# Reading a minibinder interface on Gp8

The surface of Gp8 covered by this 75-residue minibinder consists mostly of loops: an N-terminal stretch and a mid-chain segment bearing tyrosine, leucine and cysteine, with a charged patch to one side.

Target sequence: MAKDGKHVIHAGGIFANPQLHREGAAAADTPPGTIGFFDNTTKKFTASADGNEAAILYVANYDYLRCKTVDDIIKAGDWVVAFHPTPGVFFNVPAAAGTYTKGQPLSVANGRVKAVGTDESVRCYVEEDRPYTIATAGDLLRVVIK

Starting binder: HPITKEDVYRLIDELRRLARRVQRISYRDAYEVYEIIYLIAYPINNMEPSQEILDNAARNLRGVIALAERYLAAQ

The predicted pose of the binder on its target:
Amino acid sequence: MAKDGKHVIHAGGIFANPQLHREGAAAADTPPGTIGFFDNTTKKFTASADGNEAAILYVANYDYLRCKTVDDIIKAGDWVVAFHPTPGVFFNVPAAAGTYTKGQPLSVANGRVKAVGTDESVRCYVEEDRPYTIATAGDLLRVVIK
Amino acid sequence: HPITKEDVYRLIDELRRLARRVQRISYRDAYEVYEIIYLIAYPINNMEPSQEILDNAARNLRGVIALAERYLAAQ
């Protein structure tokens, strides 16, 4: 059971579900919400190490086809359905430990969002209604794509 | 006894009723409940769900129902 009632990856915004995905086998064990890219050679969903591997970084859904949950890791080789990062969409994504405030710009490292650092690409913004503390790295934070 | 499709549909209906109550408090929080309903219904309606998938669906739905009930009670 996900922390604070977060139990989906697509957390609002535009409701156009089947037209907003890309798919492929997981390159490694992949927590739901992991931010990554599809490797051009292997075609596998690969967690983003530093947020710079591709112009488009996708967000892994949980294994909903088997009715699993956001707490169920997708094992290496298993099928990932991932969301296109469409402007205006809200996602619950794993975050680095820290306290986040609405509108804060975020970059990506190791498949997770974090506070943007110097010369890093902004990939999304915090969309929590109140200051929100991630005590454990990998817990889900609501974000919006700009 | 084994979970059936009809059991899953009854849980979905229960959760949908809770989602309407959540919506009166917060449309945003209700959206997440509606999203999980959609995602569970998809394999149940469009695939031939195995007993494992039906068991997963019931477990997931019961967990979200419990979360929604706690949310409403805390208001």

The binder's second helix runs from target Asp129 past His7 and Val8 to Tyr62, Tyr64 and Leu65. Its third helix covers target Arg66 through Thr69 and reaches the N-terminal stretch. All structures and binding effects here are computed, not measured. Each trial modifies the current lead, initially the starting binder.

## Trial 1: I44F

I44F comes out behind in the prediction. Binder Ile44, on helix 2, only grazes target Cys67. Phenylalanine makes no lasting contact, and binder Ile53 loses its packing against target Arg66 and Cys67, suggesting that the ring disturbs its neighbours.

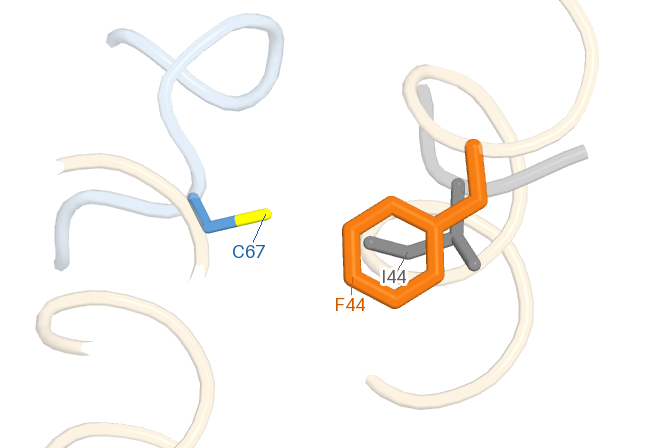
I44F is shown near target Cys67, with the old side chain gray, the new one orange and target residues blue. Only one of the repeated predictions is pictured each time, with dashes for its possible hydrogen bonds; some don't hold up in repeat predictions, and the text doesn't count them.

## Trial 2: R28D

R28D finishes about level and is not kept. Binder Arg28 forms a salt bridge with target Asp129 but also lies near the positive Arg142. Aspartate engages neither, so losing an attraction may be offset by relieving a repulsion.

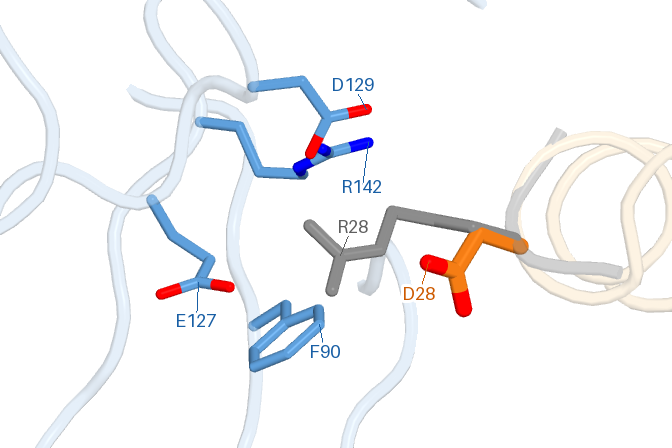
R28D appears with target Phe90, Glu127, Asp129 and Arg142.

## Trial 3: E52A

The prediction puts E52A far behind. Binder Glu52, on helix 3, has no persistent target contact, yet the alanine variant cannot be placed reliably on Gp8. The contacts do not explain this result.

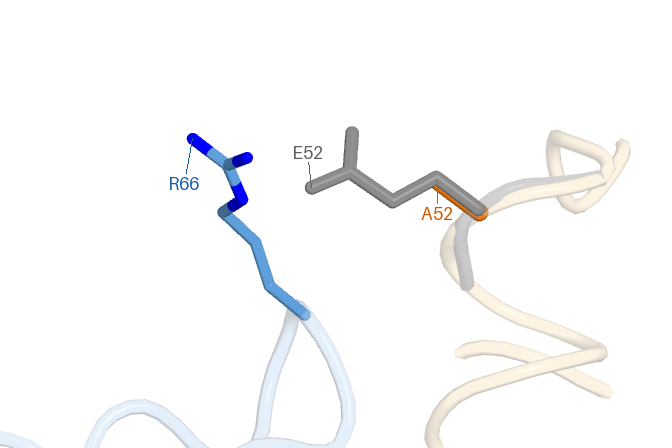
E52A is overlaid on the earlier design's pose, beside target Arg66.

## Trial 4: R28T+A57K

R28T+A57K also falls far behind, with no dependable binding arrangement. Threonine cannot form Arg28's salt bridge to target Asp129, while lysine puts a long, charged chain where binder Ala57 rests against target Cys67. Crowding is plausible, but neither substitution is tested alone.

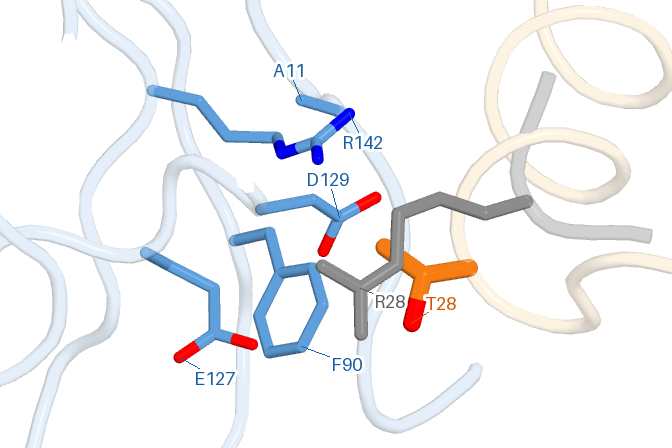
R28T is drawn with target Ala11, Phe90, Glu127, Asp129 and Arg142.

## Trial 5: L39V+G63D

L39V+G63D comes out behind the current lead. Binder Leu39 spans target Tyr62 and Tyr64, whereas the shorter valine reaches only Tyr64. Binder Gly63 brushes target Met1, and aspartate finds no steady partner. Binder Pro43 and Ile53 also let go of target Leu65 and Cys67, respectively. Thinner hydrophobic packing may explain the pair's result.

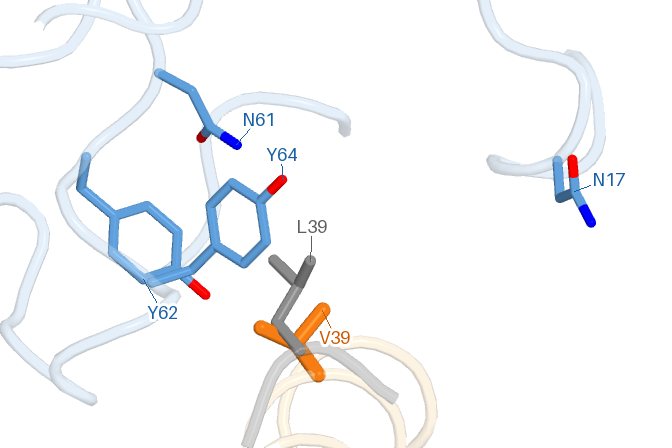
L39V is shown with target Asn17, Asn61, Tyr62 and Tyr64.

## Trial 6: R28D+Y38F

With R28D+Y38F, the prediction is essentially unchanged, and the current lead stays. The binder gives up both Arg28's salt bridge and Tyr38's packing against target Asn17. Neither contact appears essential.

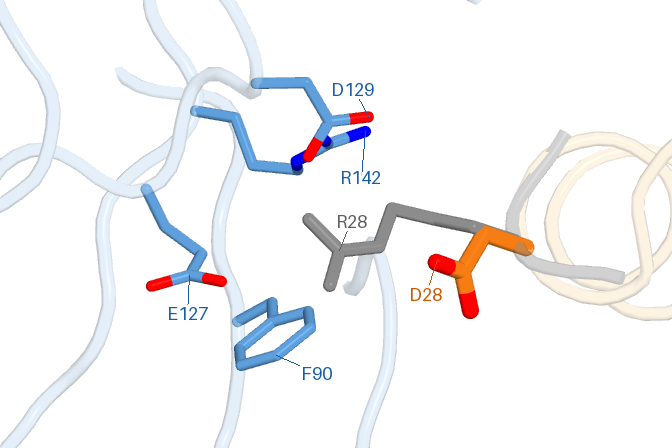
R28D is pictured near target Phe90, Glu127, Asp129 and Arg142.

## Trial 7: R28L+L39I

R28L+L39I lands far behind, and its placement on Gp8 is uncertain. Leucine removes the charge facing target Asp129. Isoleucine branches closer to the backbone than binder Leu39 and may fit the target's tyrosines poorly, although the two effects cannot be separated.

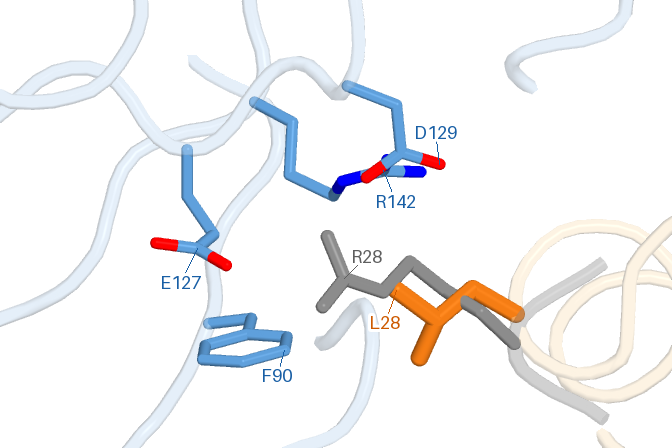
R28L appears with target Phe90, Glu127, Asp129 and Arg142.

## Trial 8: Y38V

Y38V roughly ties with the current lead and is set aside. Binder Tyr38 lies against target Asn17, which valine scarcely reaches. An aromatic ring seems dispensable here.

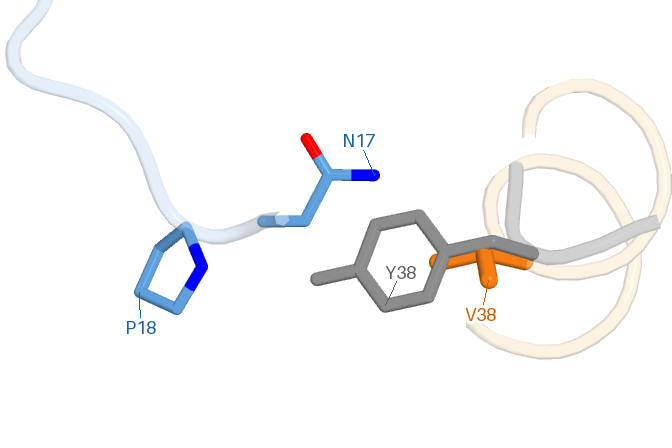
Y38V is drawn beside target Asn17 and Pro18.

## Trial 9: P43V

P43V comes out far ahead in the prediction and becomes the current lead. Like proline, binder Val43 sits against target Leu65 and Cys67. Around it, binder Ile40 gains packing with target Cys67, and binder Asn60 hydrogen-bonds to that cysteine's backbone. Binder Glu32 now bonds to the backbone of target His7 instead of using its own backbone, while binder Tyr42 and Leu67 lose contact with target Leu65 and Gly5, respectively.

Proline lacks the amide hydrogen needed for a helical hydrogen bond. Replacing it probably lets helix 2 settle better while preserving a nonpolar contact.

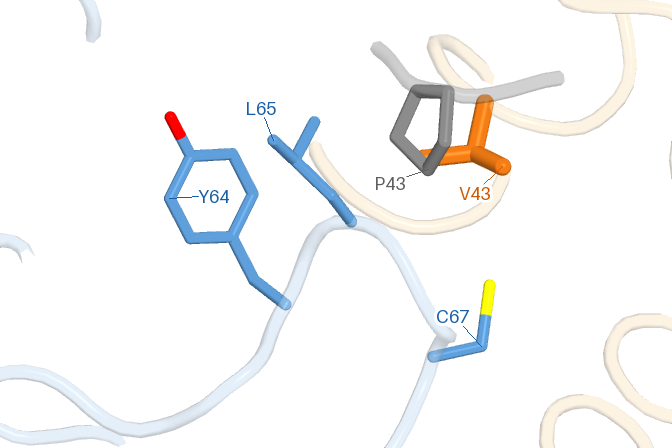
P43V is shown with target Tyr64, Leu65 and Cys67.

## Trial 10: I53M+N56M

Against this new lead, I53M+N56M comes out far behind. Binder Ile53 packs against target Arg66 and Cys67, whereas methionine only skims Leu65 and Cys67. Binder Met56 touches target Cys67 and Lys68 but cannot donate Asn56's hydrogen bond to the Arg66 backbone. Binder Ile40 and Met47 also lose contacts. Despite some new packing elsewhere, two flexible chains seem a poor exchange for a specific fit.

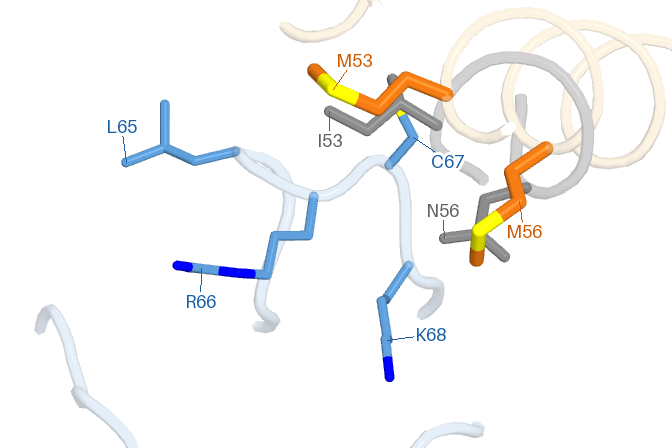
N56M and I53M appear with target Leu65, Arg66, Cys67 and Lys68.

## Trial 11: V64K

V64K falls behind in the prediction. Both side chains at binder position 64 lie against target His7, so the contacts offer no clear cause. Partly burying a charge may be the cost.

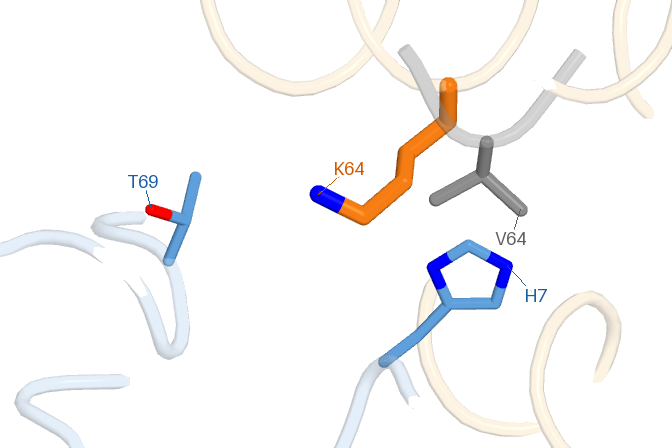
V64K is drawn near target His7 and Thr69.

## Trial 12: Y31F

Y31F makes little predicted difference and is not carried forward. Either ring at binder position 31 covers target Ala11 and Gly12, suggesting that the hydroxyl adds little.

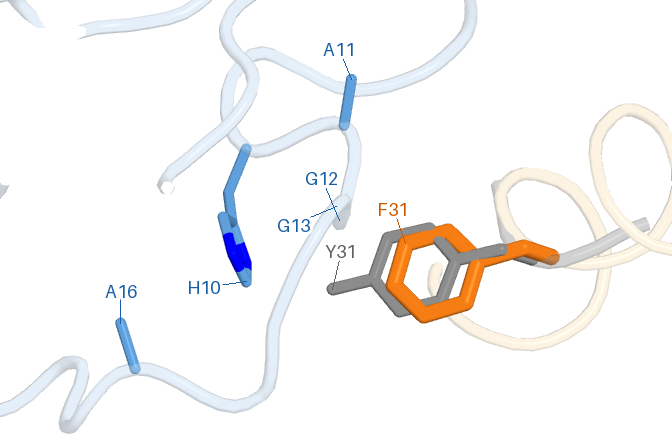
Y31F is shown with target His10, Ala11, Gly12, Gly13 and Ala16.

## Trial 13: V43A

V43A ends up behind the current lead. Alanine keeps valine's contact with target Leu65 but misses Cys67. Binder Ile53 also loses target Cys67, and binder Tyr42 replaces Met47 against target Leu65. Since alanine favors helices, valine's advantage over it probably comes from filling space.

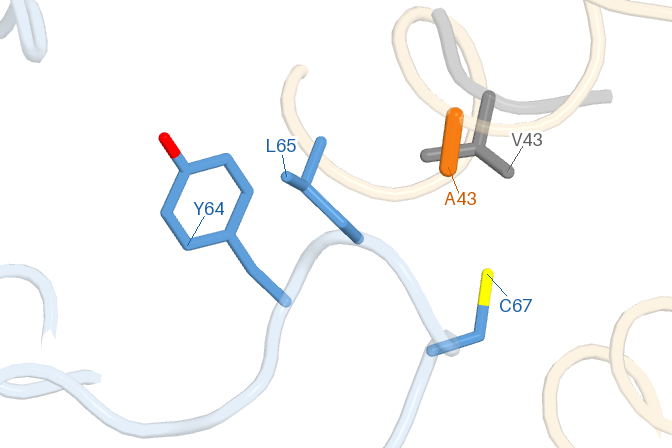
V43A appears beside target Tyr64, Leu65 and Cys67.

## Trial 14: I36V

I36V comes out ahead and joins P43V in the current lead. Binder Ile36 touches target His7 and Val8, while valine keeps only His7. Losing a contact does not explain a gain, though a smaller side chain might ease a tight fit.

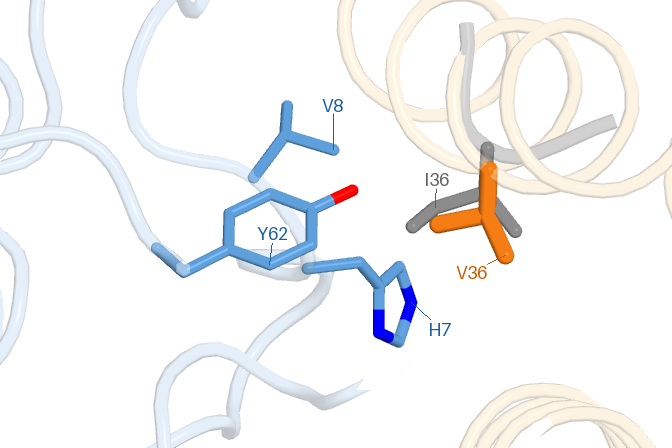
I36V is pictured with target His7, Val8 and Tyr62.

## Trial 15: I53T+L67W

The prediction places I53T+L67W ahead, and both substitutions are kept. Binder Thr53, branched like isoleucine, preserves packing against target Arg66 and Cys67. Binder Trp67 covers target Gly5 as well as the His7 that leucine reaches. Meanwhile, binder Glu32 loses contact with target Lys6, and binder Asn60 loses its bond to the target Cys67 backbone. The broad indole ring may help, but neither substitution can be credited alone.

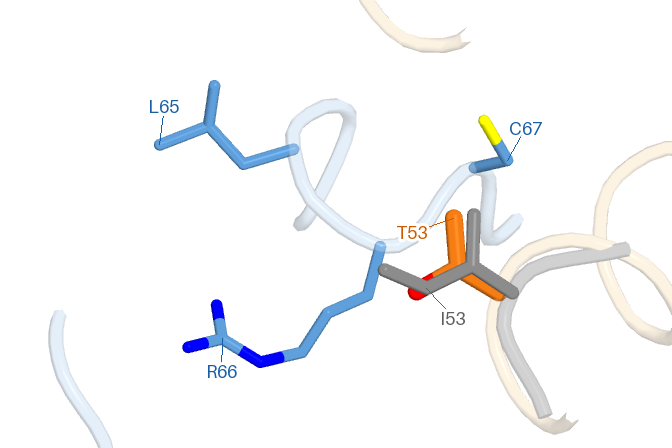
I53T is drawn with target Leu65, Arg66 and Cys67.

## Trial 16: I40Q+N56W

I40Q+N56W comes out far behind. Binder Gln40 still meets target Cys67, but brings a polar amide to a nonpolar contact. Binder Trp56 spreads over target Cys67, Lys68 and Asp72 while giving up the hydrogen bond to the Arg66 backbone. Wider coverage apparently fails to compensate for one or both changes in chemistry.

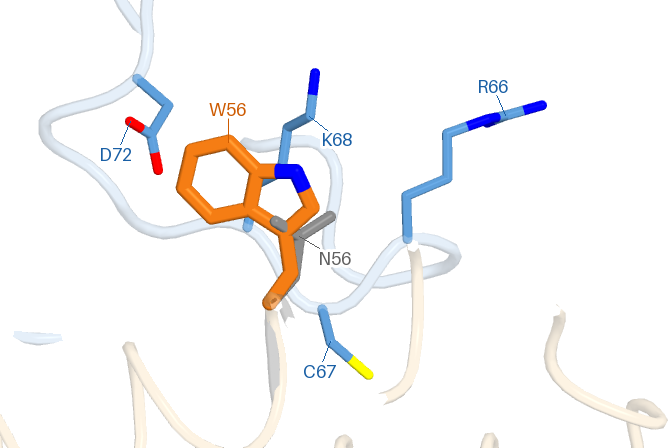
N56W is shown with target Arg66, Cys67, Lys68 and Asp72.

## What Gp8 wants from a binder

The best design overall carries I36V+P43V+I53T+L67W. It comes out far ahead of the start in the prediction, with a confidently modelled interface.

Final binder: HPITKEDVYRLIDELRRLARRVQRISYRDAYEVYEVIYLIAYVINNMEPSQETLDNAARNLRGVIAWAERYLAAQ

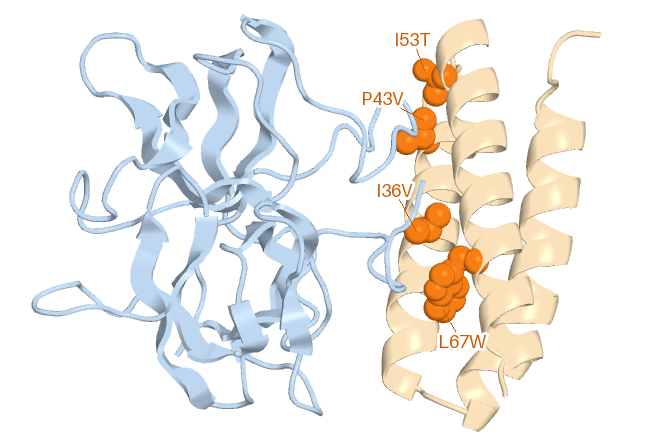
The final complex shows the target in pale blue, the binder in pale orange and the substituted side chains as orange spheres.

The predictions favor close packing around target Leu65 and Cys67, supplied by binder Ile40, Val43, Met47, Thr53 and Ala57. Position 43 gives the clearest lesson, with valine preferred over both proline and alanine. Alongside, binder Asn56 and Asn60 hydrogen-bond to the backbone of target Arg66 and Lys68. Both variants replacing Asn56 fall far behind, although each carries a second substitution.

Near target His7, the predictions favor valine at binder positions 36 and 64, and Trp67 when paired with Thr53. Binder Glu32 supplies hydrogen bonds here but is untested. Leucine at binder position 39 appears suited to target Tyr62 and Tyr64, on the evidence of paired substitutions.

There is more freedom at binder position 38, position 31 accepts either tyrosine or phenylalanine, and position 28 tolerates aspartate. The predictions argue against phenylalanine at 44, lysine at 64 and alanine at 52, even though Glu52 has no steady contact with Gp8.